The surface this binder covers is built from helices and mixes aromatic and aliphatic side chains with polar and charged ones. It belongs to a YlbF family regulator from Eubacteriales, and the binder is a nanobody of 121 residues. All structures and outcomes described here come from computation, and none from experiment.

Target sequence: MNEQIKSLTEQLKAVLAESTEVKEYLAARDAYMTDSELITLVNEYNVQSQVYDTESAKPEPDQLLLTSIRARVEEVYNKITENAHAKAFAEKESAVAAIYNEIYDTLQSIVVPEHHHDHDHSCGGDCCSCSGCH

Starting nanobody: QVQLVESGGRLVQTGGSLRLSCAASGDSLGFYTVGWFRQAPGKEREFVAAIPWISDRTYYADSVAGRFTISRDNAKNTVALQMNSLKPEDTAIYYCAASRGGFGRGDYDYWGQGTQVTVSS

The predicted pose of the binder on its target:
Amino acid sequence: MNEQIKSLTEQLKAVLAESTEVKEYLAARDAYMTDSELITLVNEYNVQSQVYDTESAKPEPDQLLLTSIRARVEEVYNKITENAHAKAFAEKESAVAAIYNEIYDTLQSIVVPEHHHDHDHSCGGDCCSCSGCH
Amino acid sequence: QVQLVESGGRLVQTGGSLRLSCAASGDSLGFYTVGWFRQAPGKEREFVAAIPWISDRTYYADSVAGRFTISRDNAKNTVALQMNSLKPEDTAIYYCAASRGGFGRGDYDYWGQGTQVTVSS
Repeated sequence: MNEQIKSLTEQLKAVLAESTEVKEYLAARDAYMTDSELITLVNEYNVQSQVYDTESAKPEPDQLLLTSIRARVEEVYNKITENAHAKAFAEKESAVAAIYNEIYDTLQSIVVPEHHHDHDHSCGGDCCSCSGCH
Repeated sequence: QVQLVESGGRLVQTGGSLRLSCAASGDSLGFYTVGWFRQAPGKEREFVAAIPWISDRTYYADSVAGRFTISRDNAKNTVALQMNSLKPEDTAIYYCAASRGGFGRGDYDYWGQGTQVTVSS
């Protein structure tokens, strides 16, 4: 790697590491990974999914069992999505991923011209009048 | 309320590779299980692969295991299917599907319109 590029990459890493978004993500990830309620709920989801897979693969699946498992997994879903650590982690993960993808898309535009094909954005919300759109 | 649009289907040679993309709008896929299904002419639609909303594992049909890889990018609100070592038997319309929560092999509520994959000999 060119030494100038290496130096700039290290500077970018340092700026990102000190950003509010990355610090909050790491804290939210740690809280998510150590929440005993979430650990229990994720394990239950995995078990119920395995039971569902096994039963549904039978020639004559027990429909009452499958319905019961669906109801239980919906309950688990609701508990996970309402948990404060799960909400925070999802939000912070999305925020960091958006930053990373913006950086990636900027770099990708050097060598991949389909991001440059945005000439059709001049079509204003009714873009499909351009014959060169996809 | 999620809408799904598949892309990337095309004609490829046997042994080739292809990457399909499923883009979502109207809602974030972060709490959705997303699956890929396919329907060959004269056949029933069949399960291909899935990635759960709580995703520490992925699911594959036996016919594609080891050749196909499903992946998720929540920031781009997309799910991809990387298809390697393609065979003529993989020729089908490929559909993206999603459900809030759910299972990899469970039922799906939202469906895309499909993208055609054709694998020539």

Numbering runs sequentially along each chain, without an antibody scheme. At the outset, the binder's CDR1 lays Phe31 against the target's Tyr77 and Thr81. In CDR2, Trp53 rests on the target's Tyr45, Tyr77 and Ile80, while CDR3 reaches the same two tyrosines and a patch around Val73. Every change is made in the binder, and each trial is compared with the parent sequence, the best design up to that point.

The first trial puts arginine in place of Pro52 and tyrosine in place of Asp107. According to the structural model, binding falls sharply. Pro52 lies against the target's Tyr45, whereas Asp107 has no steady partner. The variant cannot be placed reliably, but trading a compact ring for a long, charged chain may disturb CDR2.

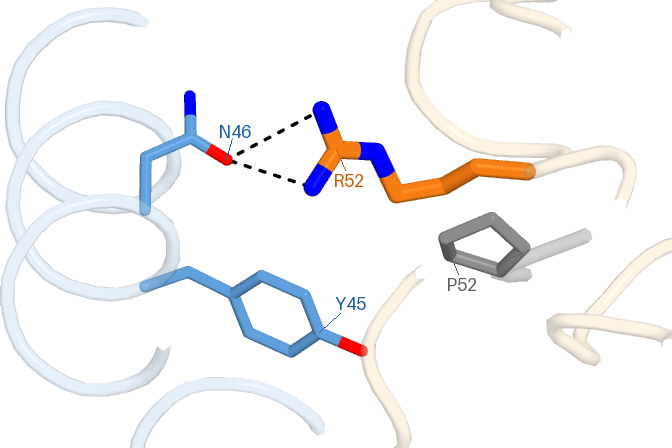
Arginine in place of Pro52 near the target's Tyr45 and Asn46, with the old side chain gray, the new one orange and target residues blue. Each close-up shows one of several predicted models, with close polar atoms joined by dashes; only those that persist from model to model count as bonds in the text.

Next come valine in place of Gly102 and glycine in place of Asp107. Predicted binding moves steeply downward. The backbone of Gly102 hydrogen-bonds to the target's Tyr45, and the variant has no dependable binding geometry. Glycine allows close approaches and backbone angles that valine resists, which may matter here.

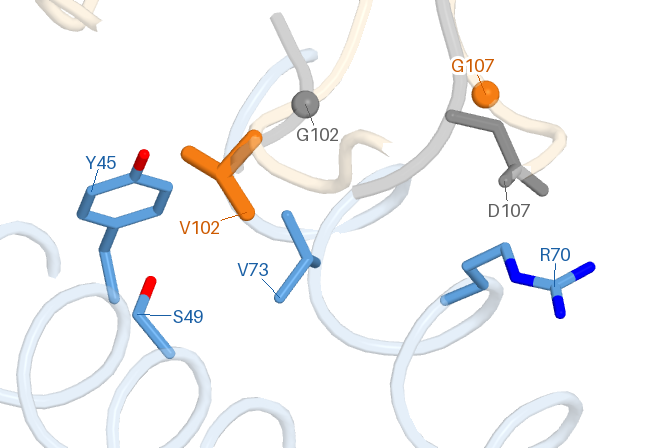
Valine in place of Gly102 and glycine in place of Asp107, overlaid on the parent's pose by the target's Tyr45, Ser49, Arg70 and Val73.

With leucine in place of Ile54 and histidine in place of Phe103, modelled binding trails that of the parent sequence. Ile54 touches the target's Val42, and Phe103 sits among its Ser49, Tyr52, Ile69, Arg70 and Val73. The new contacts are uncertain, though polar histidine plausibly suits that largely nonpolar patch less well.

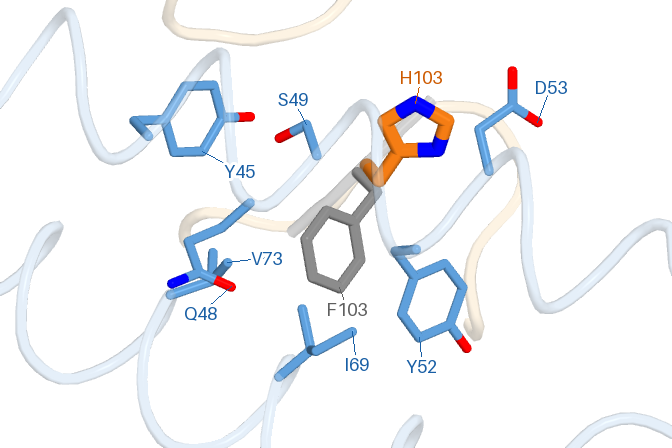
Histidine in place of Phe103 among target residues including Tyr45, Tyr52, Ile69 and Val73.

A variant with proline in place of Arg57 and leucine in place of Arg100 is predicted to be much the weaker binder. Arg57 only grazes the target's Gln50, but Arg100 hydrogen-bonds to its Tyr77. No trustworthy arrangement emerges. Leucine's side chain cannot form that bond and proline constrains the backbone, so either could be responsible.

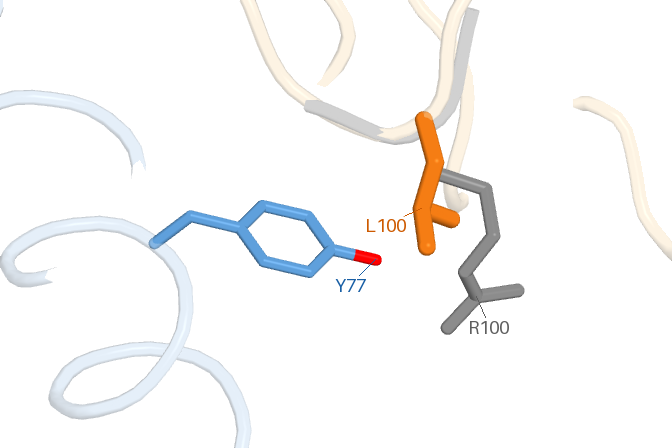
Leucine in place of Arg100, superimposed on the parent's pose beside the target's Tyr77.

Aspartate in place of Tyr59, together with alanine in place of Gly102, is expected to make a far poorer binder. Tyr59 leans on the target's Asp53, which would tend to repel another carboxylate, and alanine adds bulk where the backbone meets the target's Tyr45. Both explanations are inferences, since the variant's placement is unresolved.

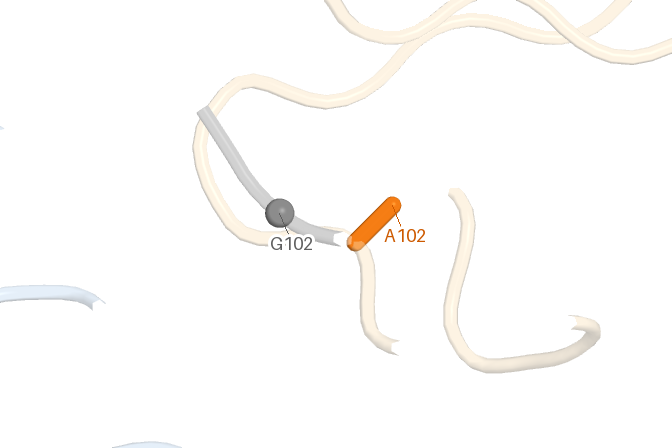
Alanine in place of Gly102, overlaid on the parent's pose, with no target residue near enough to draw.

The variant with lysine in place of Arg100 and tyrosine in place of Arg105 engages the target far more strongly in the model. Lys100 rests against the target's Tyr77 instead of hydrogen-bonding to it. Tyr105 settles on the target's Asp53, which Arg105 only brushed, and the binder's Arg57 gains a salt bridge to that aspartate. Fuller coverage of Asp53 may explain the gain, although the two changes cannot be separated. Both pass into the parent sequence.

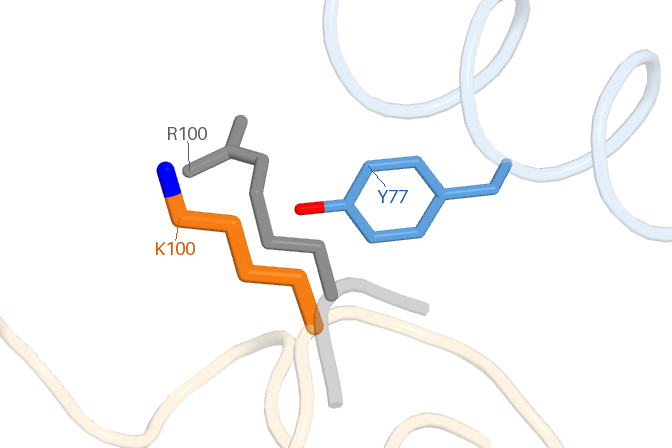
Lysine in place of Arg100 beside the target's Tyr77.

The following trial puts lysine in place of Arg57 and leucine in place of Phe103. According to the structural model, binding increases. Lys57 preserves the salt bridge to the target's Asp53. Leu103 keeps the ring's contacts with the target's Tyr45, Ser49, Tyr52 and Val73 but gives up Ile69 and Arg70. In the binder's framework, Ala75 gains a backbone hydrogen bond to the target's Asn101, perhaps because a smaller side chain lets the nanobody seat differently. Both changes are carried forward.

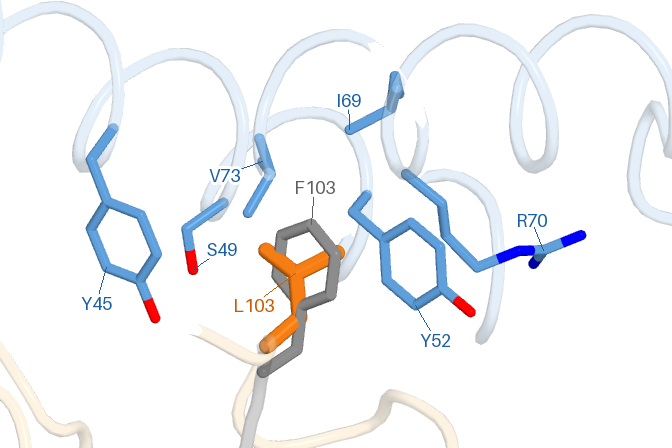
Leucine in place of Phe103 with the target's Tyr45, Ser49, Tyr52, Ile69, Arg70 and Val73.

For glutamate in place of Phe31 and serine in place of Asp107, the predicted direction is sharply downward. Phe31 covers the target's Tyr77, Thr81 and Ala90, while Asp107 hardly reaches its Arg70. The model cannot settle this complex, possibly because a charged group is costly to bury where the ring lay.

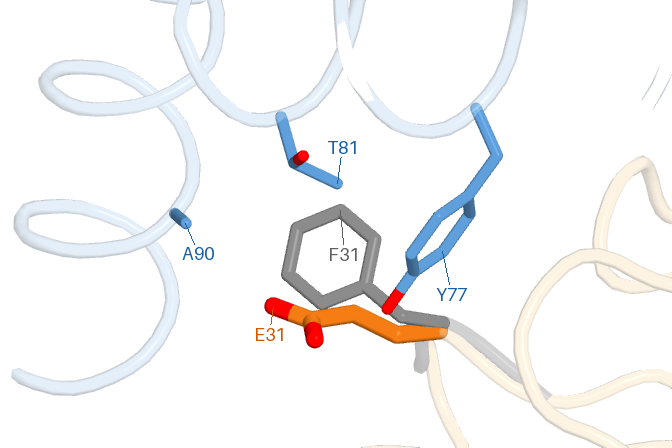
Glutamate in place of Phe31, laid onto the parent's pose near the target's Tyr77, Thr81 and Ala90.

With alanine in place of Tyr59 and isoleucine in place of Leu103, computed binding falls far behind the parent's. In the parent sequence, Tyr59 hydrogen-bonds to the target's Ser49 and Asp53, which alanine's side chain cannot do. Isoleucine branches nearer the backbone than leucine and may fit differently between the target's Tyr45 and Tyr52, but the new contacts are undetermined.

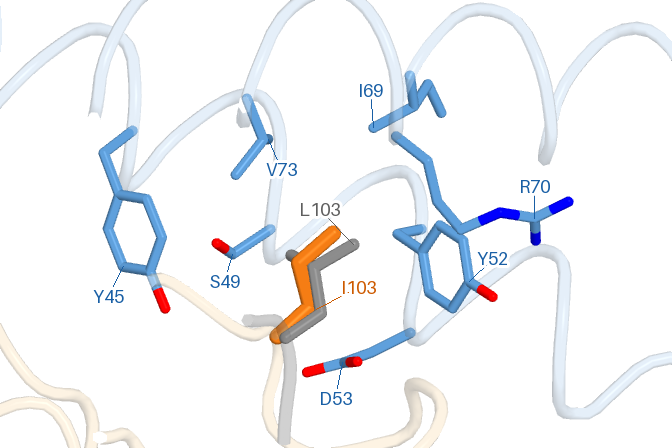
Isoleucine in place of Leu103 amid target residues including Tyr45, Ser49, Tyr52 and Val73.

A variant with arginine in place of Tyr59 and glutamine in place of Gly101 is probably a much weaker binder, the model suggests. Arginine could in principle pair with the target's Asp53, yet no credible complex results. Gly101 skims the target's Tyr45, Val73 and Tyr77, so glutamine may lack room there.

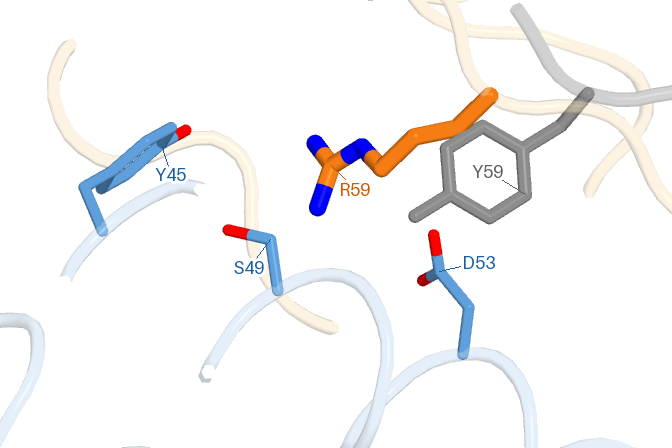
Arginine in place of Tyr59 near the target's Tyr45, Ser49 and Asp53.

Valine in place of Phe31, with tryptophan in place of Tyr105, makes a markedly poorer binder in the prediction. The variant's position is unclear. Valine may be too short to span the target's Tyr77, Thr81 and Ala90, and tryptophan may be too broad for tyrosine's seat on its Asp53.

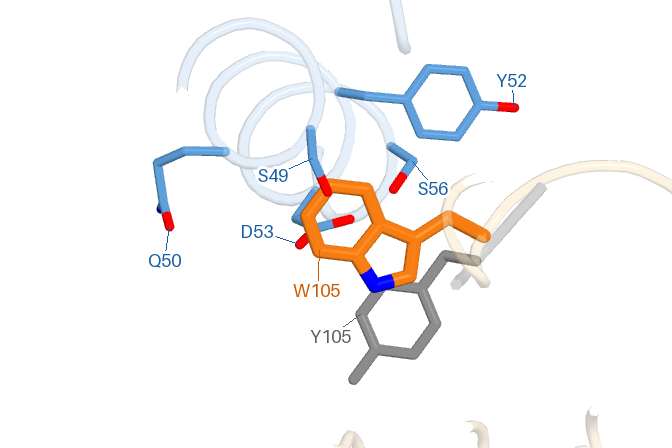
Tryptophan in place of Tyr105, superimposed on the parent's pose near the target's Tyr52, Asp53 and Ser56.

The variant with arginine in place of Gly104 and threonine in place of Gly106 is predicted to engage the target far less strongly. These glycines make only glancing contact with the target's Tyr45 and Tyr52, respectively, so lost contacts explain little. The variant finds no convincing fit, perhaps because CDR3 needs their small size or conformational freedom.

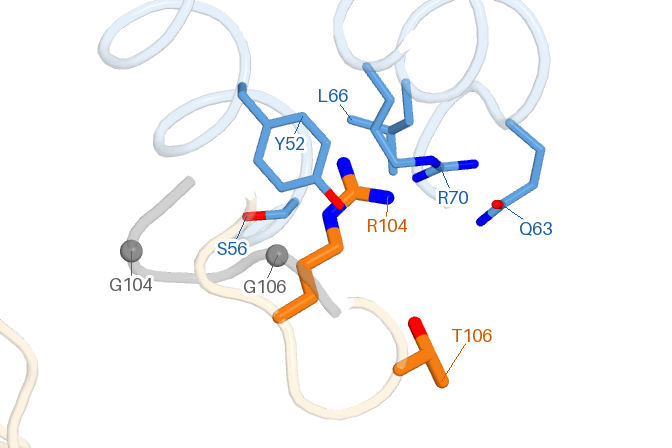
Arginine in place of Gly104 and threonine in place of Gly106, overlaid on the parent's pose near the target's Tyr52, Leu66 and Arg70.

Another trial puts tryptophan in place of Phe31 and threonine in place of Ile54. According to the structural model, binding is about the same. Trp31 retains the target's Tyr77 and Ala90, exchanges Thr81 for Tyr32, and adds a hydrogen bond to Glu93 and a backbone one to Tyr77. Thr54 keeps the target's Tyr45 but loses Val42 and Ile80. The nanobody shifts, its Ser55 no longer rests on Tyr45, and its Ala75 loses the bond to Asn101. Gains and losses appear to cancel, and the parent sequence stays.

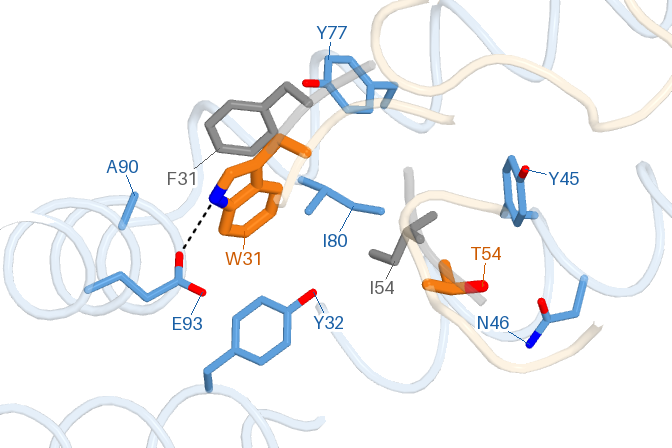
Tryptophan in place of Phe31 and threonine in place of Ile54, with target residues including Tyr32, Tyr45, Tyr77 and Glu93.

With phenylalanine in place of Tyr59 and alanine in place of Tyr105, predicted binding turns steeply downward. Lacking the hydroxyl, Phe59 loses the hydrogen bonds to the target's Ser49 and Asp53, and Ala105 scarcely reaches Asp53. The binder's Asn74 gains contact and a hydrogen bond with the target's Glu93, while its Ala75 loses the bond to Asn101. The loosened hold around Asp53 is the likeliest cause.

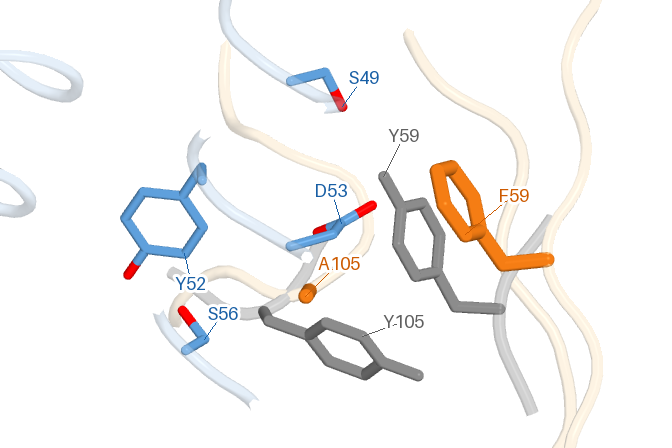
Phenylalanine in place of Tyr59 and alanine in place of Tyr105 by the target's Ser49, Tyr52, Asp53 and Ser56.

With arginine in place of both Tyr59 and Leu103, modelled binding lags far behind the parent's. Neither new residue has contacts that can be trusted. Tyrosine's hydroxyl is gone, and the charge replacing leucine may be unwelcome near the target's Val73 and Arg70.

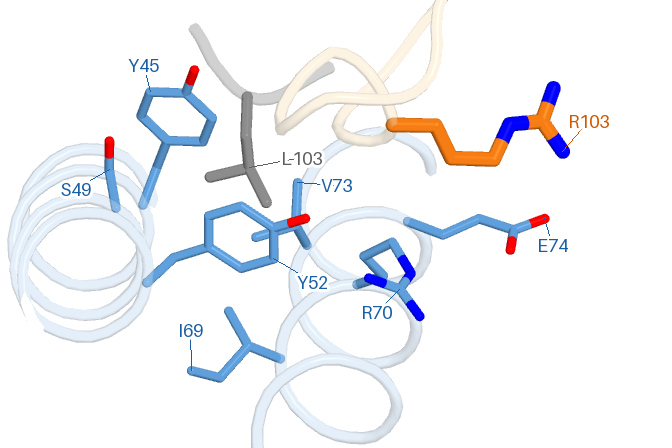
Arginine in place of Leu103, laid onto the parent's pose near the target's Tyr45, Tyr52, Arg70 and Val73.

A variant with asparagine in place of Phe31 and leucine in place of Tyr105 is expected to be the weaker binder by a wide margin. It cannot be positioned with assurance. The changes remove aromatic rings from the target's Tyr77 and Asp53, and the smaller substitutes probably cover those sites poorly.

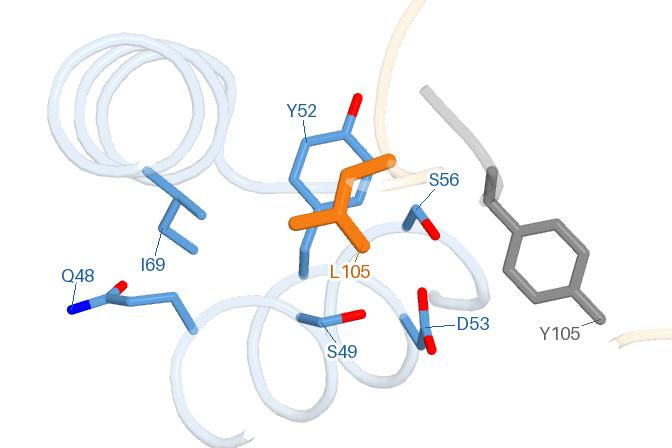
Leucine in place of Tyr105, overlaid on the parent's pose near the target's Ser49, Tyr52, Asp53 and Ser56.

Arginine in place of Leu103, with valine in place of Tyr105, is predicted to make a much poorer binder. The complex is again ill defined. Charge enters leucine's site by the target's Tyr52 and Val73, while short valine is unlikely to cover its Asp53.

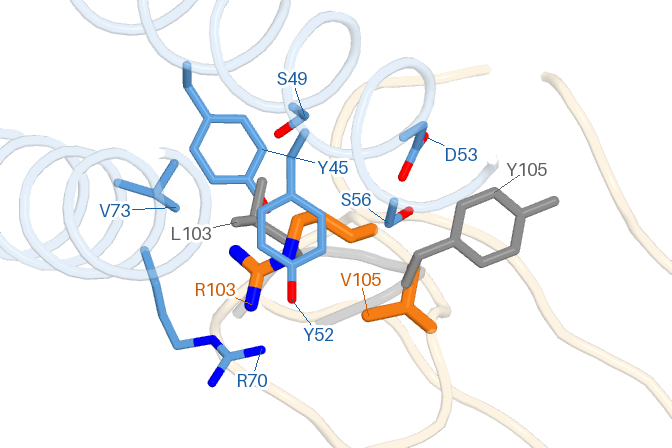
Arginine in place of Leu103 and valine in place of Tyr105 near the target's Tyr45, Tyr52, Asp53 and Val73.

The best design overall comes from the seventh trial and differs from the start at Lys57, Lys100, Leu103 and Tyr105. It is predicted to bind far better than the starting nanobody, with moderate confidence in the modelled interface.

Final nanobody: QVQLVESGGRLVQTGGSLRLSCAASGDSLGFYTVGWFRQAPGKEREFVAAIPWISDKTYYADSVAGRFTISRDNAKNTVALQMNSLKPEDTAIYYCAASKGGLGYGDYDYWGQGTQVTVSS

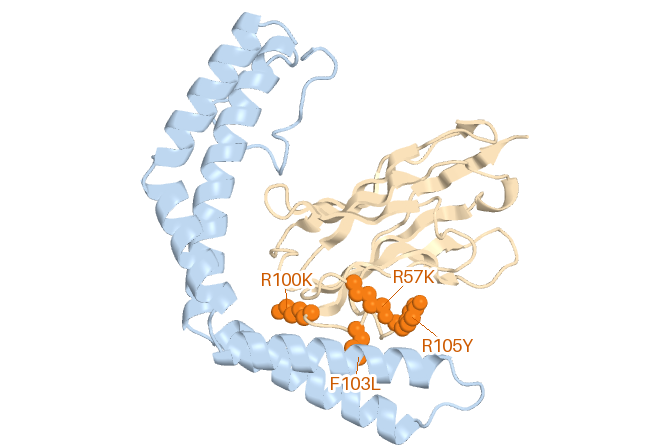
The whole final complex, with the target pale blue, the binder pale orange and the side chains that differ from the start as orange spheres.

Because changes always came in pairs, preferences at single positions remain inferences. The predictions favor nonpolar cover for the target's Tyr45, Tyr77 and their neighbors. The binder supplies it with a large aromatic residue at position 31, with Trp53 and Ile54, and with Leu103 reaching toward the target's Tyr52 and Val73. Around the target's Asp53, they favor a positive side chain at binder position 57 and tyrosines at 59 and 105, with Tyr59 also bonding to the target's Ser49. Backbone hydrogen bonds from the binder's Gly102 to Tyr45 and from its Ala75 to Asn101 complete the main contacts.

The predictions argue against small or charged residues at binder position 31, against histidine, arginine or isoleucine at 103, and against replacing either tyrosine beside the target's Asp53. They also favor leaving Pro52 and the CDR3 glycines alone, since every variant that enlarges one of them has far weaker predicted binding.